Mutational analysis of a nanobody designed against a phage tail assembly chaperone

The target is a phage tail assembly chaperone from an unclassified Alcaligenes, or possibly one domain of it.

Target sequence: MRHDNLIYVLLKKYPAAVHGQDFWVGHPINRTTGEQSGAPFIMDWRLENTSMPTSEDIADLWQQYGEEALAYEFSTNARAQRDALLLELDSIVNNPLRFTSFEAVEQSSLAEYRQALLDVPQQAGFPNAIDWPKKPECIARA

Starting nanobody (numbered sequentially, like the target): DVQLQESGGGLVQAGGSLRLSCAASGSLSSFLFVGWWRQAPGKEREFVARILSGGDIKLADSVKGRFTISIDSAENTLALQMNRLKPEDTAVYYCFARNSRQYWGQGTQVTVSS

The two are predicted to dock like this:
Amino acid sequence: MRHDNLIYVLLKKYPAAVHGQDFWVGHPINRTTGEQSGAPFIMDWRLENTSMPTSEDIADLWQQYGEEALAYEFSTNARAQRDALLLELDSIVNNPLRFTSFEAVEQSSLAEYRQALLDVPQQAGFPNAIDWPKKPECIARA
Amino acid sequence: DVQLQESGGGLVQAGGSLRLSCAASGSLSSFLFVGWWRQAPGKEREFVARILSGGDIKLADSVKGRFTISIDSAENTLALQMNRLKPEDTAVYYCFARNSRQYWGQGTQVTVSS
């Protein structure tokens, strides 16, 4: 379970709650990599008339909403990655001097790549397993 | 970088069984998602089965009641037990693992003859 997954499953049970106002989630980090090194936990719980979820409550929420929480995280990250690739590509294809320097077959490959990036969310495996379009080699010359 | 290696594929008659195994170079318990996908010739890759971190299991409807997925923590292997195999199960089977990155095995061929 990731930090954002715990926030997600808590908000499924408490949809009016706001992370950063009504509750706070933390996680341990690896001091060398800065990455999450253990399970997330509730740092503070301020919802009135509601007891802080126990570890057993969190495990039950994970069993109920864990697949959905992972799909949300994976979808969010995939869309951010796709948008970054589109931004890189558009900096090239929206520059007339750069774009006209490519051969017609290369221009077609760039257009196909752009459409394939836009279509990532429609892949059968999205968001759990993504077949990322291969970046055309001509981008490296730009 | 994590490497995944499938084994146990082969040729079997319809109604037969096969057990696929996937060895990982890193701990399988460190992944958020581990599972199996398959691809028949000329078709898109399709979901077969997965285990989430925490142990929740899902199987595709087409394999429910016939396939079983499990992790052997001691051997650090992911297994797919395939029973009552049908010609429609003929495909390359891929081991898959996911955290922030996704990792695919090389694939193992399963062929079910009628």

Every structure and binding outcome described here is a computational prediction, and none has been measured.

Trial 1 combines F33Y in CDR1 with R98Q in CDR3. In the starting binder, F33 rests against target N128, while R98 lies on target F74 and hydrogen-bonds to the backbone of the target loop at P127 and N128. The predicted effect of the pair on binding is strongly detrimental, and the starting sequence remains the working design. No reliable bound structure emerges. Glutamine may be too short to span F74 and the loop as arginine does, although the hydroxyl added at position 33 could also contribute.

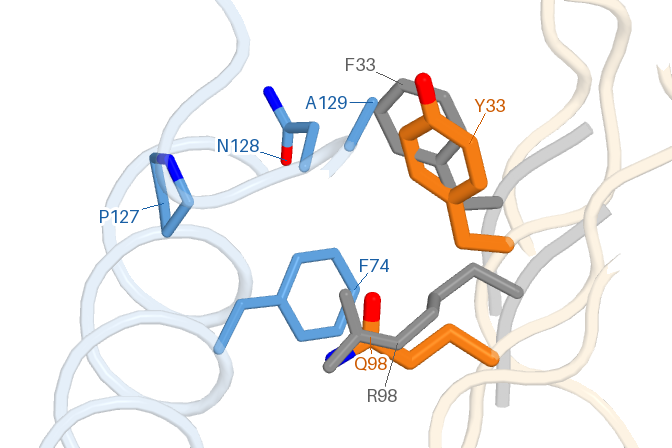
F33Y and R98Q beside target F74, P127, N128 and A129, with old side chains in gray, new ones in orange and target residues in blue. Dashes in these pictures mark polar contacts in a single prediction; the discussion ignores those that don't recur across predictions.

Trial 2 introduces R50H in CDR2, where the arginine forms a salt bridge with target E67. Predicted binding after R50H is stronger, and the variant becomes the working design. The histidine only grazes E67, while binder Q102 gains packing against target A129. These contacts do not readily explain the gain, but a compact ring may fit here better than a long, flexible side chain, even at the cost of a charge pair.

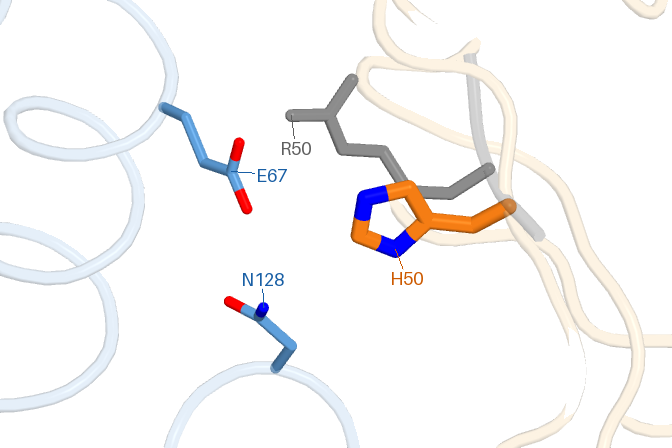
R50H with target E67 and N128.

Trial 3 makes the CDR1 mutation L32I, at a leucine that contacts target R2, L70 and F74. With L32I in place, the binder is expected to bind about as well as before, and the working design keeps leucine. Isoleucine retains only the L70 contact. Binder F33 also loses the contact it now makes with target F74, and binder Q102 loses target A129. The unchanged outcome suggests that this packing contributes little.

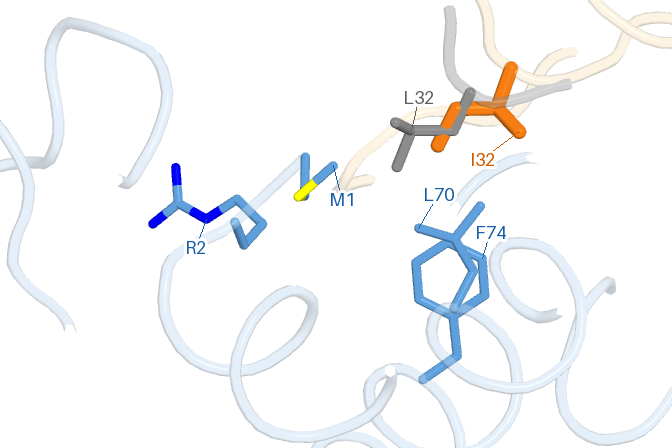
L32I with target M1, R2, L70 and F74.

Trial 4 tests R98K, replacing the arginine that links target F74 to the backbone of P127 and N128. Owing to R98K, the modelled complex weakens, and the mutation is dropped. Lysine keeps the positive charge and the same partners, so the contacts alone do not account for the loss. The flat guanidinium group of arginine may offer better geometry for bonding to backbone carbonyls beside an aromatic ring.

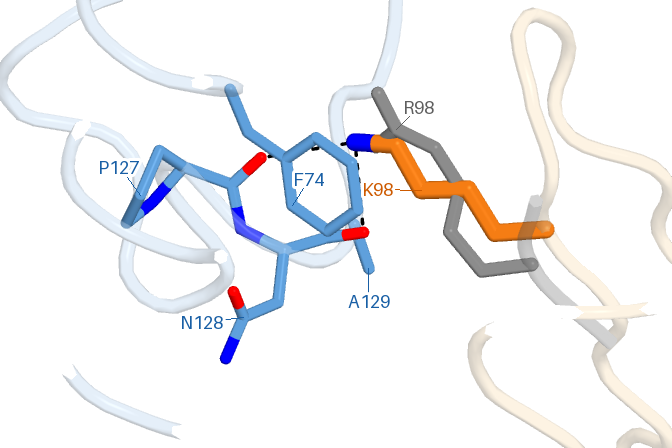
R98K with target F74, P127, N128 and A129.

Trial 5 pairs K58R in CDR2 with Q102F in CDR3. In the working design, K58 only brushes target E67, whereas Q102 lies against target A129 and I130 and hydrogen-bonds to the I130 backbone. The pair is predicted to impair binding severely and is not retained. The variant cannot be placed on the target with confidence. The phenylalanine side chain is bulky and cannot replace the glutamine hydrogen bond, which is a plausible cause, though its effect is not separated from that of K58R.

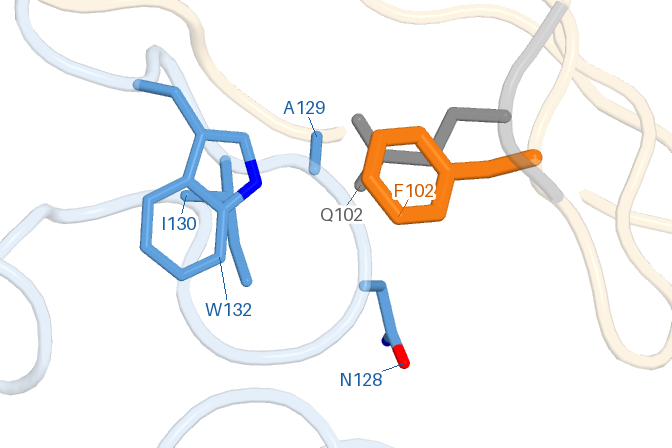
Q102F with target N128, A129, I130 and W132.

Trial 6 combines L32G and R98N. Binder L32 touches target R2, L70 and F74, and binder R98 engages F74 and the backbone of P127 and N128. The computed verdict is strongly destabilizing for binding, and the working design is unchanged. No well-defined complex is obtained. Glycine removes the side chain and may loosen CDR1, while asparagine lacks the reach of arginine, so either or both could be responsible.

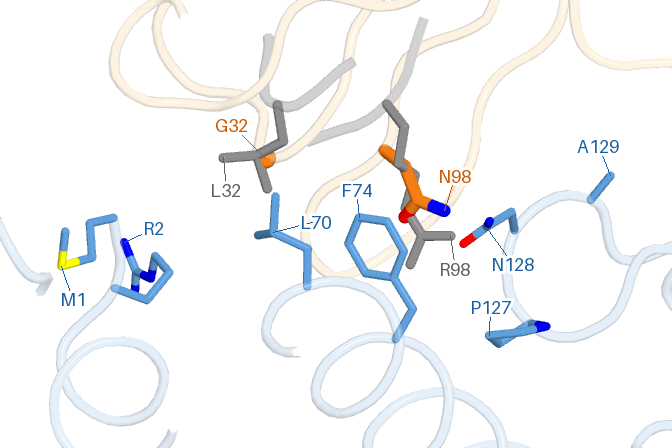
L32G and R98N with target M1, R2, L70, F74, P127, N128 and A129.

Trial 7 introduces F33L together with N99D in CDR3. Binder F33 sits against target F74 and N128, and binder N99 makes marginal contact with F74. The predicted effect on binding is favorable, and both mutations enter the working design. L33 keeps the N128 contact but gives up F74, and D99 remains as peripheral as the asparagine. No new contact explains the gain. A smaller hydrophobic residue at 33 may ease crowding, or the added negative charge may help, but the trial cannot distinguish these possibilities.

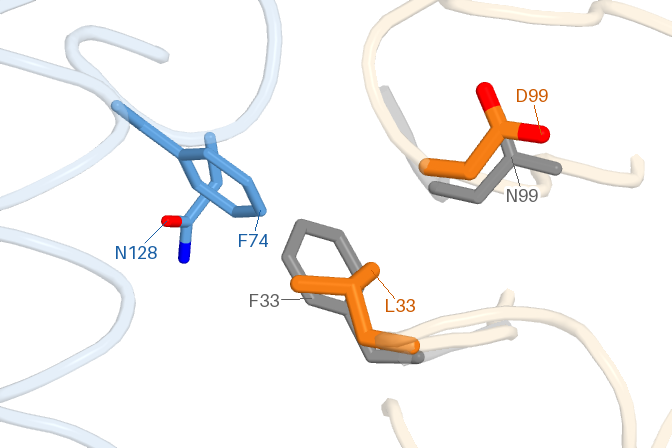
F33L and N99D with target F74 and N128.

Trial 8 combines L33A with S100A in CDR3. Binder L33 contacts target N128, while binder S100 has no consistent partner on the target. Predicted binding after these mutations is much weaker, and neither is kept. The bound arrangement becomes uncertain. Alanine may be too small to fill the space beside N128, although losing the serine hydroxyl could also alter the shape of CDR3.

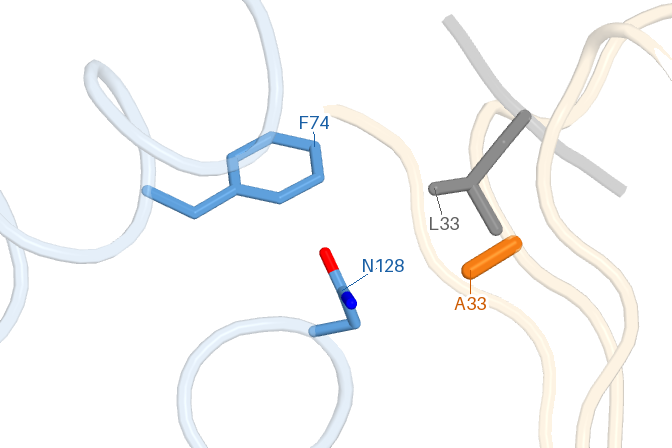
L33A with target F74 and N128.

Trial 9 tests Q102M alone, at the glutamine that rests on target A129 and I130 and bonds to the I130 backbone. With Q102M in place, the binder is expected to bind far worse, so glutamine stays. The prediction does not settle on a credible complex. Methionine is similar to glutamine in size and flexibility but has no amide, which points to the hydrogen bond as the important feature.

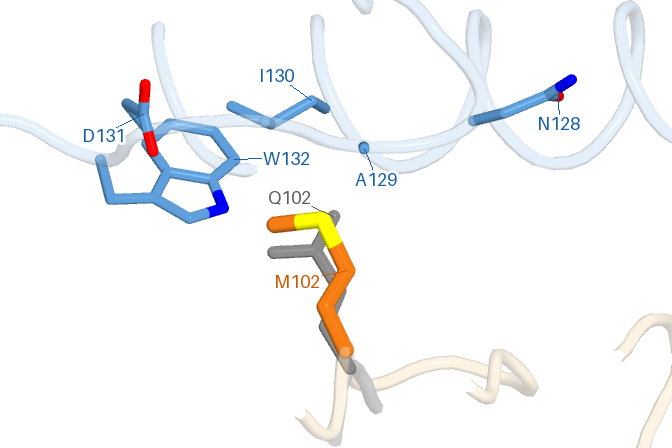
Q102M, laid onto the pose of the earlier design, with target N128, A129, I130, D131 and W132.

Trial 10 places Q102L at the same site, again replacing the amide that meets the backbone of target I130. Owing to Q102L, the modelled complex weakens sharply, and the mutation is discarded. Here too, no dependable binding mode is found. Aromatic, flexible and branched nonpolar side chains have now all accompanied large predicted losses at this position, consistent with an exposed stretch of target backbone that needs a polar partner.

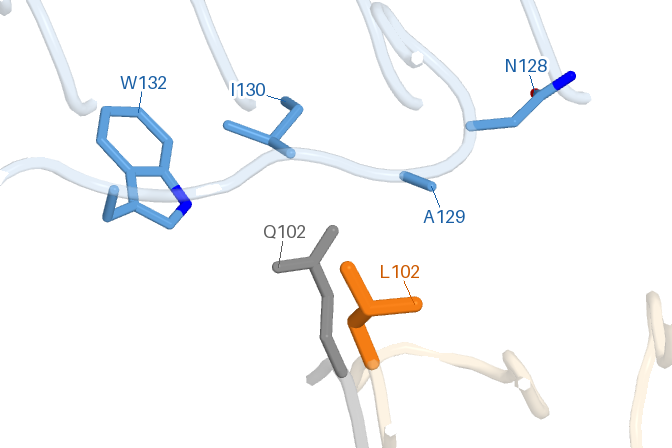
Q102L with target N128, A129, I130 and W132.

Trial 11 changes CDR2 through S53E and D56N. Binder S53 hydrogen-bonds through its own backbone to target W62, and binder D56 lightly contacts target Q63. The pair is predicted to improve binding and is carried forward. E53 keeps the W62 bond and adds one to the backbone of target M1. N56 lies against Q63 and bonds to the backbone of W62 and Q63, and binder H50 gains a hydrogen bond to target E67. This broader polar network probably secures CDR2 against the target helix and N-terminus, though neither mutation can be credited alone.

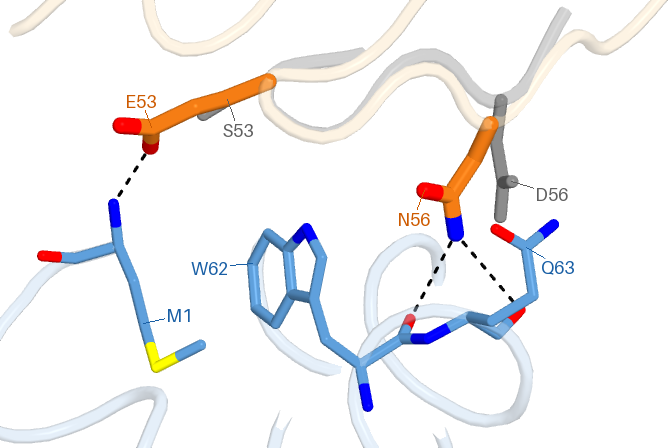
S53E and D56N with target M1, W62 and Q63.

Trial 12 makes the CDR3 mutation F96W, at a phenylalanine lying against target N128 and A129. The computed verdict is stabilizing for binding, and W96 joins the working design. The tryptophan keeps only the N128 contact, but packing appears elsewhere: binder L33 meets target L70, binder H50 meets target E67, and binder L52 trades target L70 for W62. Binder N56 loses its bond to the W62 backbone. The larger ring may therefore help by adjusting how the whole nanobody sits on the target.

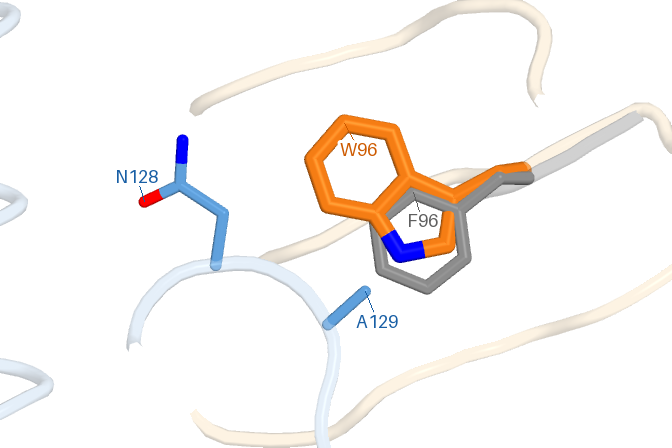
F96W with target N128 and A129.

Trial 13 introduces L52S in CDR2, where the leucine now covers target W62 and G66. The predicted effect of L52S on binding is detrimental, and leucine is retained. Serine makes only a glancing contact with target E67. Binder L33 regains target N128, but the backbones of binder E53 and N56 lose their hydrogen bonds to target Q63. Leucine probably fills the hollow that G66 leaves on the helix surface and thereby supports the neighboring polar contacts.

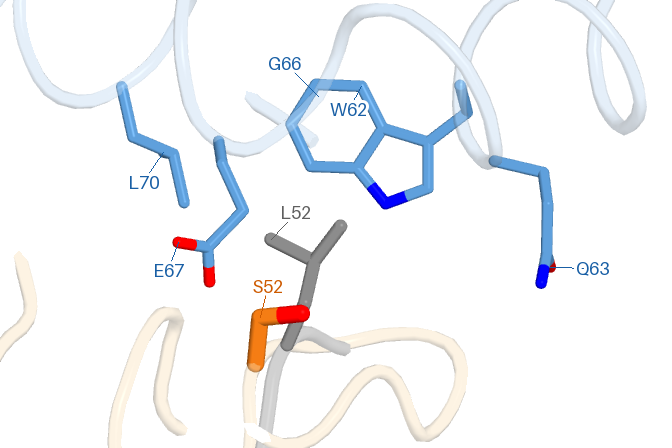
L52S with target W62, Q63, G66, E67 and L70.

Trial 14 tests R98Y, at the arginine that still contacts target F74 and bonds to the backbone of P127 and N128. Predicted binding after R98Y is much weaker, and the working design keeps arginine. Tyrosine lies against target L70 and F74 and hydrogen-bonds to target E73, but makes no bonds to the loop. Binder L33, W37 and E44 gain contacts with target F74, N128 and the A124 backbone, respectively. Binder L32 and W37 lose target F74 and G125, and a salt bridge between binder R45 and target D131 disappears. The new contacts apparently cannot compensate for the altered hold on the loop.

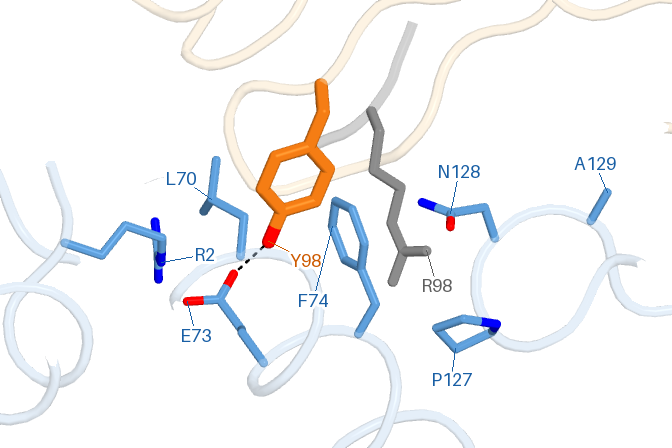
R98Y with target R2, L70, E73, F74, P127, N128 and A129.

Trial 15 introduces L32N, at a leucine that now touches target M1, R2, L70 and F74. With L32N in place, the binder is expected to bind about equally well, and the mutation is not adopted. Asparagine stays against L70 and hydrogen-bonds to R2, perhaps offsetting the lost packing. Together with L32I, this suggests that the position accepts medium-sized side chains of either polarity.

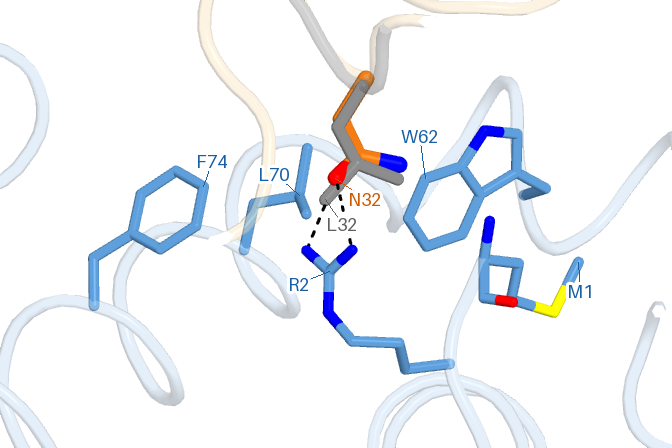
L32N with target M1, R2, W62, L70 and F74.

Trial 16 combines R98P and D99F. Binder R98 spans target F74 and the backbone of P127 and N128, while binder D99 just reaches F74. Owing to these mutations, the modelled complex weakens greatly, and both are dropped. Proline still contacts F74 but cannot donate hydrogen bonds to the loop, and F99 only skims target R2. As with R98Y, binder L32, W37 and R45 lose their respective contacts with target F74, G125 and D131. Loss of the arginine is a likely cause, though proline may also distort CDR3 and D99F is not tested alone.

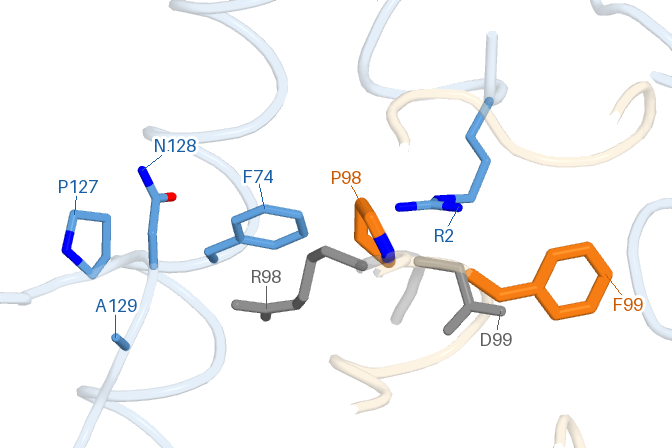
R98P and D99F with target R2, F74, P127, N128 and A129.

The best design overall is the one from trial 12, which carries F33L, R50H, S53E, D56N, F96W and N99D. It is predicted to bind far better than the starting nanobody, and its interface is modelled with confidence.

Final sequence: DVQLQESGGGLVQAGGSLRLSCAASGSLSSFLLVGWWRQAPGKEREFVAHILEGGNIKLADSVKGRFTISIDSAENTLALQMNRLKPEDTAVYYCWARDSRQYWGQGTQVTVSS

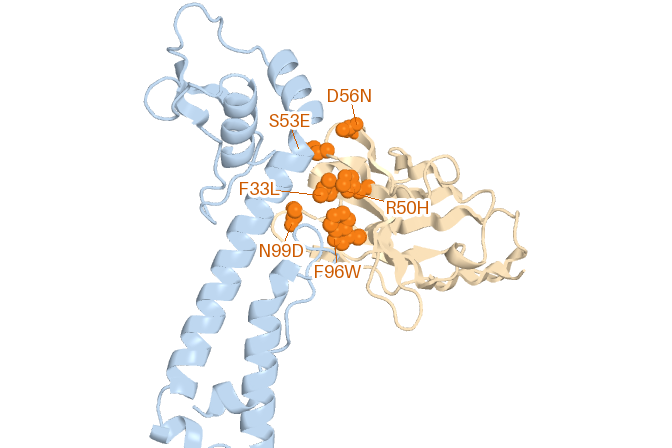
The whole final complex, with the target in pale blue, the binder in pale orange and the side chains that differ from the start as orange spheres.

The predictions favor a binder that engages both the target loop from A124 to D131 and the helical surface from W62 to F74. At the loop, the clearest preference is for side chains that hydrogen-bond to the target backbone: arginine at binder position 98 for P127 and N128, and glutamine at 102 for I130. Tryptophan is preferred to phenylalanine at binder position 96, beside target N128. The binder framework residues W37, E44, R45 and W104 also contact this loop, although no trial tests their importance.

On the helical side, the predictions favor a hydrophobic leucine at binder position 52, over target W62 and G66, and histidine rather than arginine at 50, beside target E67. Binder E53 and N56, which bond to the target backbone, are favored as a pair, as are binder L33 and D99. Position 32 of the binder tolerates leucine, isoleucine or asparagine. The predictions argue against replacing binder R98, even with lysine, against nonpolar residues at 102 and against a small polar residue at 52. Alanine at 33 also appears unfavorable, although that evidence comes only from a double mutant.